The starting design was a helical minibinder of 76 residues, set against a lactoylglutathione lyase family protein from Pseudonocardiaceae, or possibly one domain of it.

Target sequence: MSETLNSSGFFELGSDDPQRTEEFYGSLFGWNFGPGHGRPYTFITLPNGRMLGALWDTTEEPGTGLPPNYIVNVIEVADVEDTVRRATEAGGTVVISPTRVEQGTHFAYLRDPAGLLFAVATPVAEQQG

Starting binder sequence: MKLTEEDAKRLIKEVSELYKKGIPDEELYEKLKEIYEILDKYYELGYEKRTVDFALSGYLAKLRVRINRLEEKLKQ

Co-folded model of the target and the binder:
Amino acid sequence: MSETLNSSGFFELGSDDPQRTEEFYGSLFGWNFGPGHGRPYTFITLPNGRMLGALWDTTEEPGTGLPPNYIVNVIEVADVEDTVRRATEAGGTVVISPTRVEQGTHFAYLRDPAGLLFAVATPVAEQQG
Amino acid sequence: MKLTEEDAKRLIKEVSELYKKGIPDEELYEKLKEIYEILDKYYELGYEKRTVDFALSGYLAKLRVRINRLEEKLKQ
Repeated sequence: MSETLNSSGFFELGSDDPQRTEEFYGSLFGWNFGPGHGRPYTFITLPNGRMLGALWDTTEEPGTGLPPNYIVNVIEVADVEDTVRRATEAGGTVVISPTRVEQGTHFAYLRDPAGLLFAVATPVAEQQG
Repeated sequence: MKLTEEDAKRLIKEVSELYKKGIPDEELYEKLKEIYEILDKYYELGYEKRTVDFALSGYLAKLRVRINRLEEKLKQ
């Protein structure tokens, strides 16, 4: 098990019917969906509080290039733009170009040469107690 | 700063309503930028005081994507 960069411990689900998605995974595996800002973006946690990922309501974002229902691993990288450049040279394509949120989050969505969707992001400085 | 979590929820809902209205892209772009700046400030202040809701950061990421695509579309 790697604890270094270039690994994933977080996934993102996109759903065009998030209520049904929440019911399905909640009843099947006990996943909790929150916290309380409400949709369209919620976190997915286990009952013990362990973070698994996030759920995005894809009806909120027409025309972004993402499918209405998806799952992606979010791979932690040191440099998103360098990663995108190398991915493109290796036959990948860009779905969402490198994007920065002012508070330090930097990310992109890509497809590998076979078309498999994934995301890359820098670590977010919000690890606290 | 007087922005509350309830105010943040209202702004998030306002974004959804703006898309339903079907307003011109130029107007939508400007309104989304205004809302983004307010939510980003709310997040920044909460982060510094360890009161930030991490889900808001994910929402801001999605909103930034929407804003960037509008900007690119309008530049042509």

All structures and outcomes described here were computed predictions, unverified by measurement.

Helix 3 supplied much of the interface. Its K62 formed a salt bridge with target E12, lay against target Y41 and W56, and hydrogen-bonded to target Y70 and Y109, while binder F54, A61 and V65 covered hydrophobic side chains. Helix 1 ran past target H37 and E60, and helix 2 met target E102 and Q103. Each mutant carried edits to the binder and was compared with its parent, the best design so far, here called the incumbent.

The first mutant, K9N/I12R, replaced two helix 1 residues resting on target H37. Its predicted affinity was similar to the incumbent's, and it was set aside. The asparagine only grazed target R39, while the arginine lay against it. Repulsion between the two arginines may have offset new salt bridges from binder E5 and D53 to that same target residue.

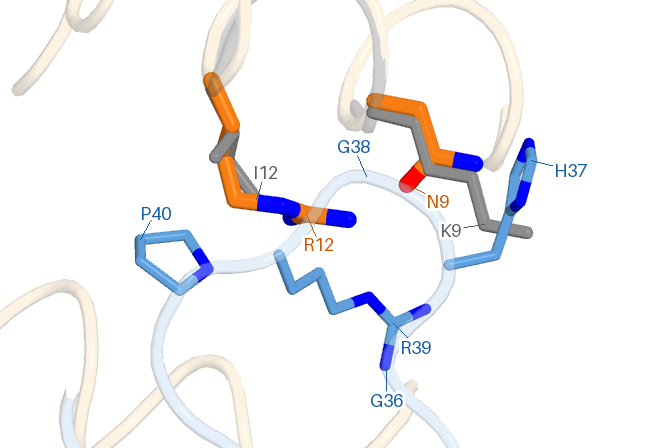
I12R and K9N near target H37 and R39, with old side chains in gray, new ones in orange and target residues in blue. The close-ups each come from a single predicted structure, whose polar contacts are dashed; the text counts only contacts that most of the models share.

Y36K/Y47E/G58L changed a tyrosine hydrogen-bonded to target E102, another skimming target A125 and E126, and a glycine just reaching target Y41. The computed effect on affinity was detrimental. No reliable pose emerged, although a lost hydrogen bond or crowding by the leucine could have contributed.

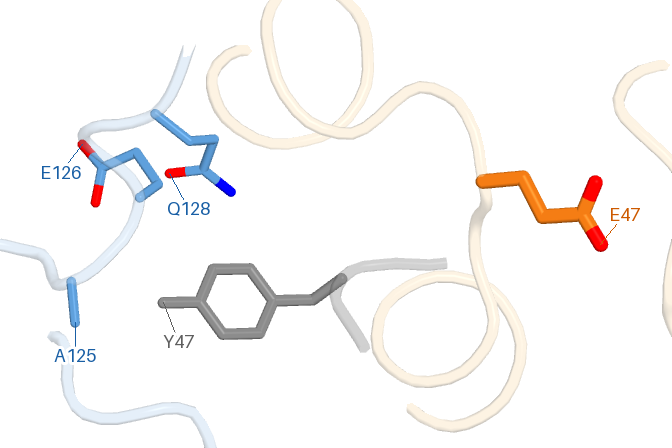
Y47E near target A125, E126 and Q128, with the mutant laid onto the earlier design's pose.

A8G/Y43F/L56F altered two residues at the fringe of target H37 and a tyrosine lying on target Q103. With these edits, modelled binding held steady, and the incumbent stayed. Binder F43 kept the tyrosine's contact, suggesting that the hydroxyl was dispensable, and binder F56 settled against target R39 without evident net gain.

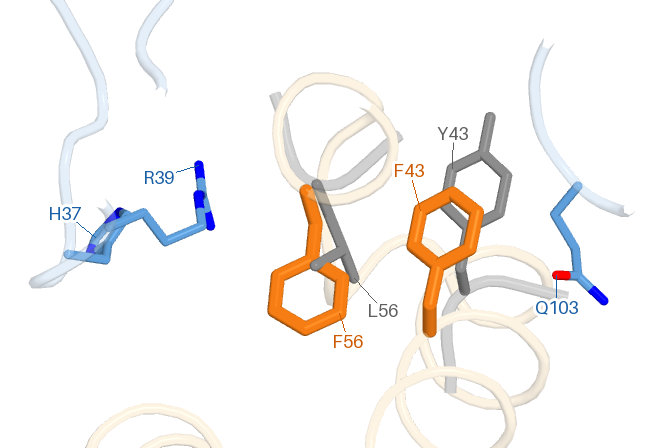
Y43F and L56F with target H37, R39 and Q103.

I12N/L60I exchanged the isoleucine on target H37 and a leucine that brushed target V101. The pair was predicted to be detrimental to binding. The complex could not be placed with confidence; a polar asparagine may have been a poor substitute for the hydrophobic isoleucine.

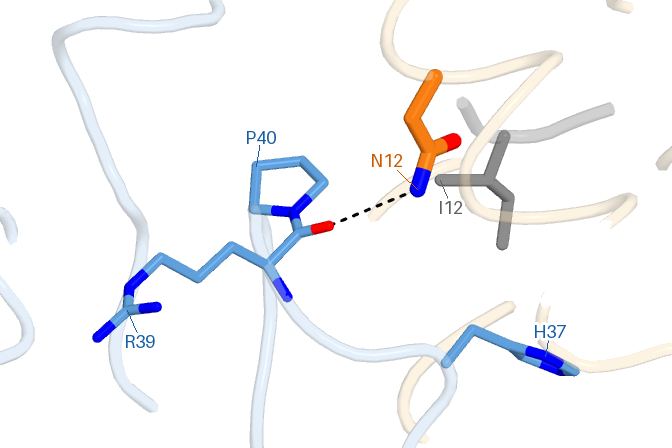
I12N beside target H37, R39 and P40.

D40E/A55P/A61W affected an aspartate near the like charge of target E102, an alanine lightly touching target P35, Y41 and F43, and an alanine against target F107. The predicted effect on binding was unfavorable, and the pose was uncertain. Proline may have distorted the start of helix 3, or tryptophan may have overfilled a space suited to a methyl group.

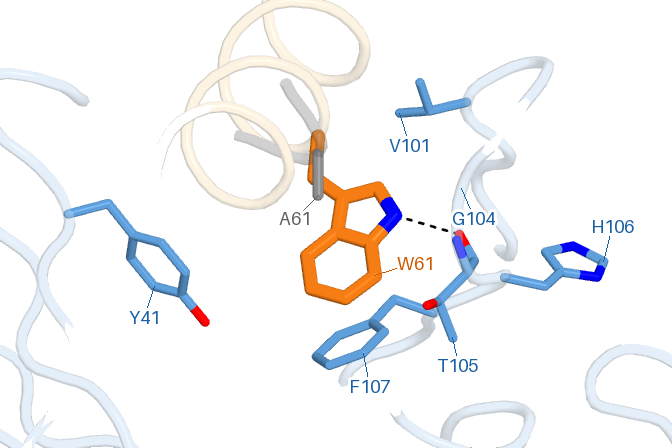
A61W among target Y41, V101, H106 and F107.

E44K/F54P replaced a helix 2 glutamate contacting target Q103 and a helix 3 phenylalanine contacting target F43 and V124. It was expected to improve binding and became the incumbent. The proline retained contact with target F43, the lysine found no steady partner, and binder V65 gained target T99, although binder Y36 lost its hydrogen bond. Proline often suits a helix's first turn, and lysine reduced the negative charge near target E102, so either edit could have helped.

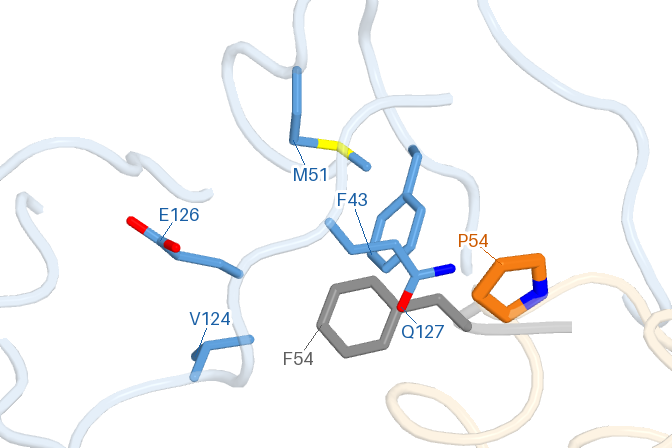
F54P with target F43, M51 and V124.

On this new background, K9R/V52Y/V65Q changed a lysine grazing target H37, a loop valine without a stable contact, and a valine seated on target I96, T99 and F107. Predicted affinity was lower. The glutamine kept those neighbours and added hydrogen bonds to target T99 and the F107 backbone, but binder A55, K62 and R69 each lost an interaction. Burying an amide on a largely hydrophobic patch may have cost more than its bonds returned.

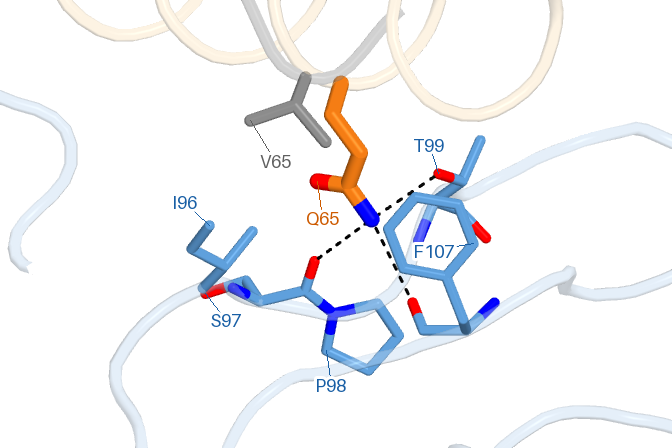
V65Q against target I96, T99 and F107.

I12L/L60E edited the isoleucine, now resting on target P40, and the leucine at the edge of target V101. The computed effect on affinity was strongly detrimental, with no dependable pose. A carboxylate near hydrophobic target V101 and acidic E102 seemed the likelier cause, though neither edit was tested alone.

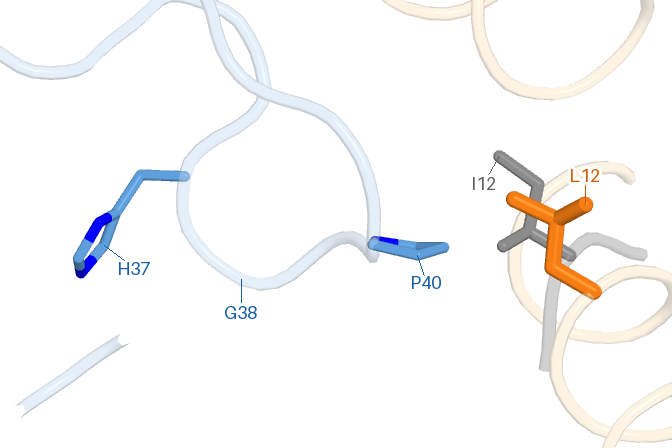
I12L near target H37, G38 and P40.

S16Y/Y19H/K62Y replaced a serine hydrogen-bonded to target E60, a tyrosine barely reaching that glutamate, and the lysine paired with target E12. With these edits, predicted binding weakened greatly, and the binder had no convincing placement. Tyrosine could not reproduce the lysine's salt bridge, and extra bulk at binder position 16 may have compounded the loss.

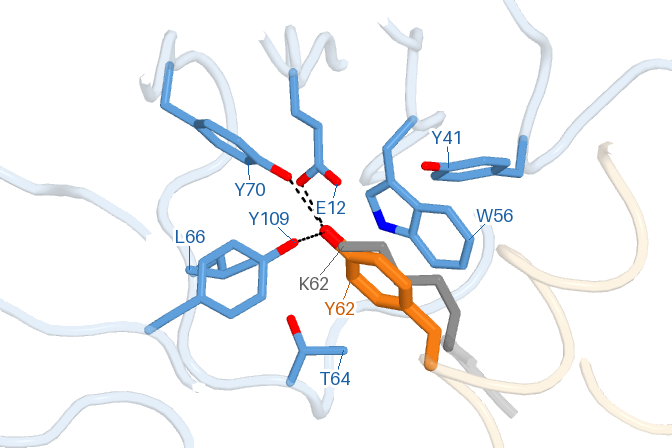
K62Y among target E12, Y41, W56, Y70 and Y109.

K9E/P54F/R69N changed the lysine near target H37, the proline on target F43, and an arginine bonded to the backbone of target T64 and V95. The combination was predicted to be neutral for binding and was not retained. Binder E9 formed a salt bridge with target R39, the restored phenylalanine lay on target F43, and the asparagine scarcely reached target T64. Gains and losses may have cancelled.

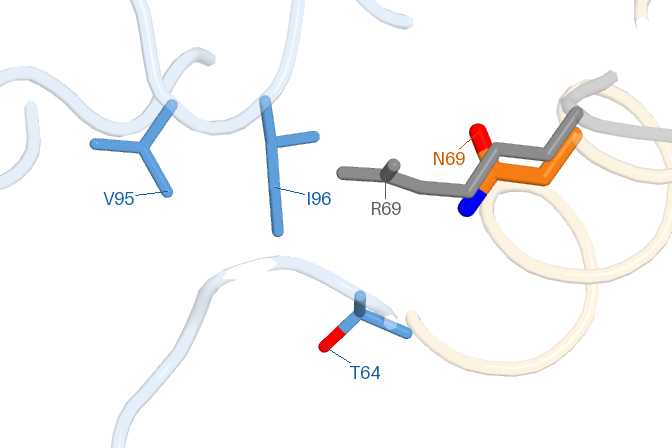
R69N with target T64, V95 and I96.

Y19F/N68V removed polar groups from residues in marginal contact with target E60 and T99, respectively. The modelled effect on binding was detrimental. The phenylalanine still brushed target E60 and the valine had no consistent partner; these small contact changes did not explain the result.

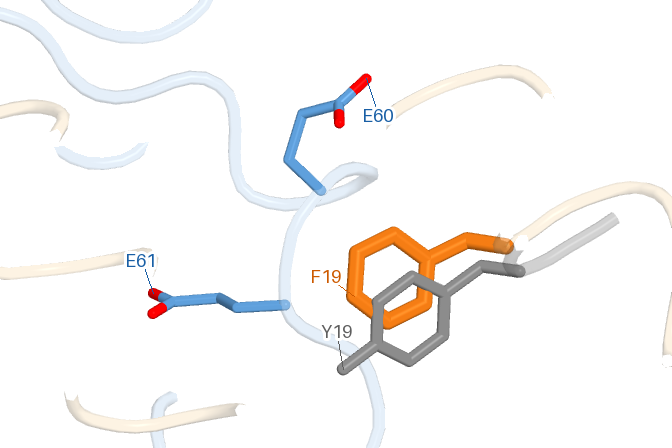
Y19F beside target E60 and E61.

K62M/R66E substituted the lysine held between target E12 and its aromatic neighbours, and an arginine lying on target E61. It was expected to weaken binding. The binder adopted a different pose, with the methionine on target F43, T45 and M51 and the glutamate on target P35 and G36. Losing both positive charges probably made the original, acidic site less attractive.

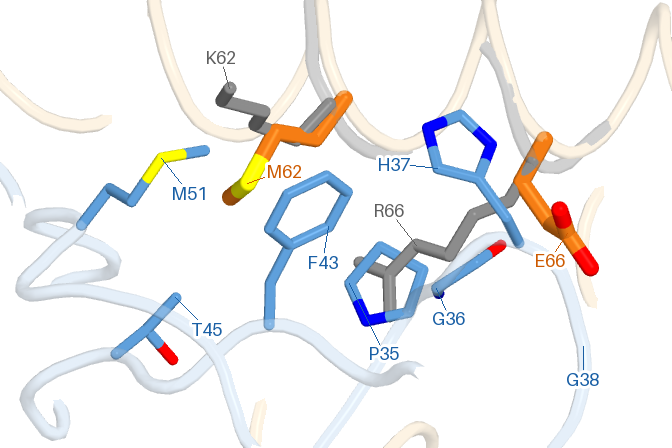
K62M and R66E with target P35, G36, F43, T45 and M51, with the old binder laid onto the new pose.

Y36D/A55I/L60F altered two residues bordering target V101 and the alanine now nestled against target T42 and F43. Predicted affinity was far lower, and no trustworthy pose was found. The larger hydrophobic side chains may not have fitted, and the aspartate may have repelled target E102.

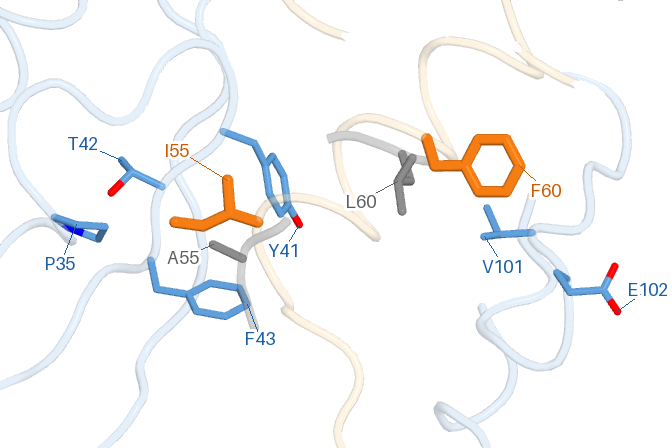
A55I and L60F with target T42, F43, V101 and E102.

G58K/R64M/R66E changed the glycine beside target Y41 and the arginines on target T99 and E61. The computed effect on affinity was severely detrimental. The pose was unresolved, but lysine plausibly lacked room where glycine had been, and the new glutamate would have faced a like charge.

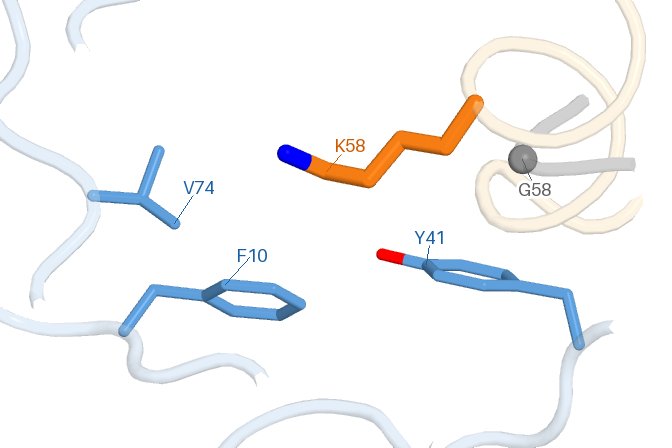
G58K near target F10, Y41 and V74.

K9E/Y19K/R66K replaced the lysine skimming target H37, the tyrosine skimming target E60, and the arginine on target E61. With these edits, predicted binding improved greatly, and the mutant became the incumbent. Salt bridges joined binder E9 to target R39, binder K19 to target E60 and E61, and binder K66 to target E61. This charge matching apparently outweighed hydrogen bonds lost by binder K62 and R69, although no single edit could be credited.

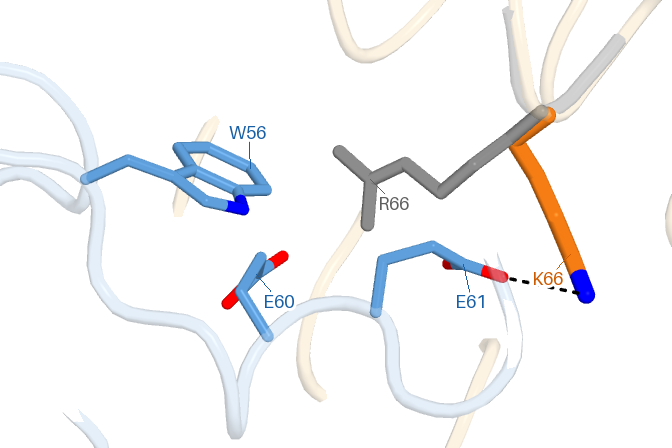
R66K with target W56, E60 and E61.

A55E/A61S put polar side chains in place of one alanine on target T42 and F43 and another on target F107. It was predicted to be detrimental to binding relative to the new incumbent. The glutamate hydrogen-bonded to the backbone of target G36 and F43, and the serine stayed on target F107, but binder E9 no longer lay closely against target R39. Stripping water from the new polar groups may have cost more than the added bonds supplied.

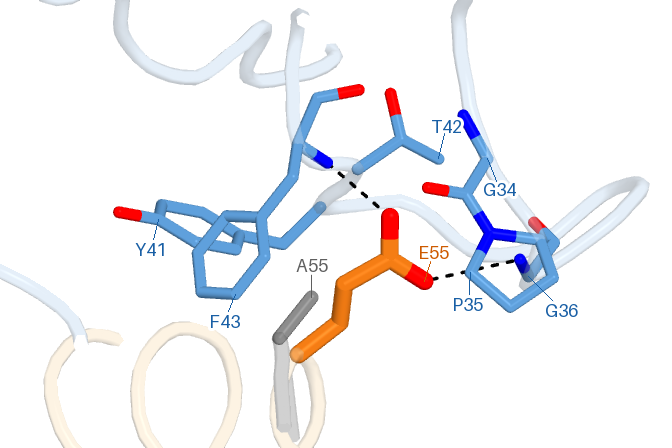
A55E among target P35, G36, T42 and F43.

The best design overall therefore carried K9E/Y19K/E44K/F54P/R66K. Its interface was modelled with confidence, and it was predicted to bind far better than the starting design.

Final binder sequence: MKLTEEDAERLIKEVSELKKKGIPDEELYEKLKEIYEILDKYYKLGYEKRTVDPALSGYLAKLRVKINRLEEKLKQ

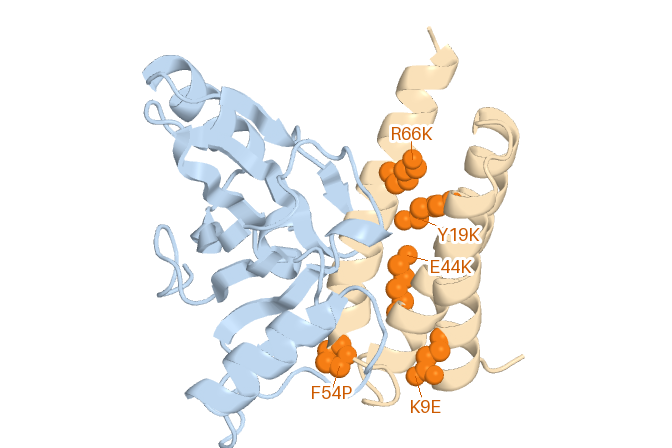
The whole final complex, with the target in pale blue, the binder in pale orange and side chains that differ from the start as orange spheres.

Taken together, the predictions favored a closely fitting helix 3 flanked by complementary charges. At its centre, binder K62 paired with target E12 among aromatic residues. Compact nonpolar side chains suited the surrounding surface, with binder P54 and A55 on target F43, and binder A61 and V65 on target F107. Further out, the favored arrangement set acidic binder E5, E9 and D53 around target R39, lysines at binder 19 and 66 against the target's E60 and E61 pair, and binder K44 in a salt bridge with target E102. Binder I12 added packing, and binder S16 and R69 added hydrogen bonds.

Because edits always came in groups, the features to avoid remained inferences: bulk at binder positions 55, 58 and 61, polar replacements at 55, 61 and 65, negative charge at 36, 60 or 66, and loss of the lysine at 62. Extra hydrogen bonds did not by themselves ensure better predicted binding; the largest gain came with matched charges around an intact hydrophobic contact surface.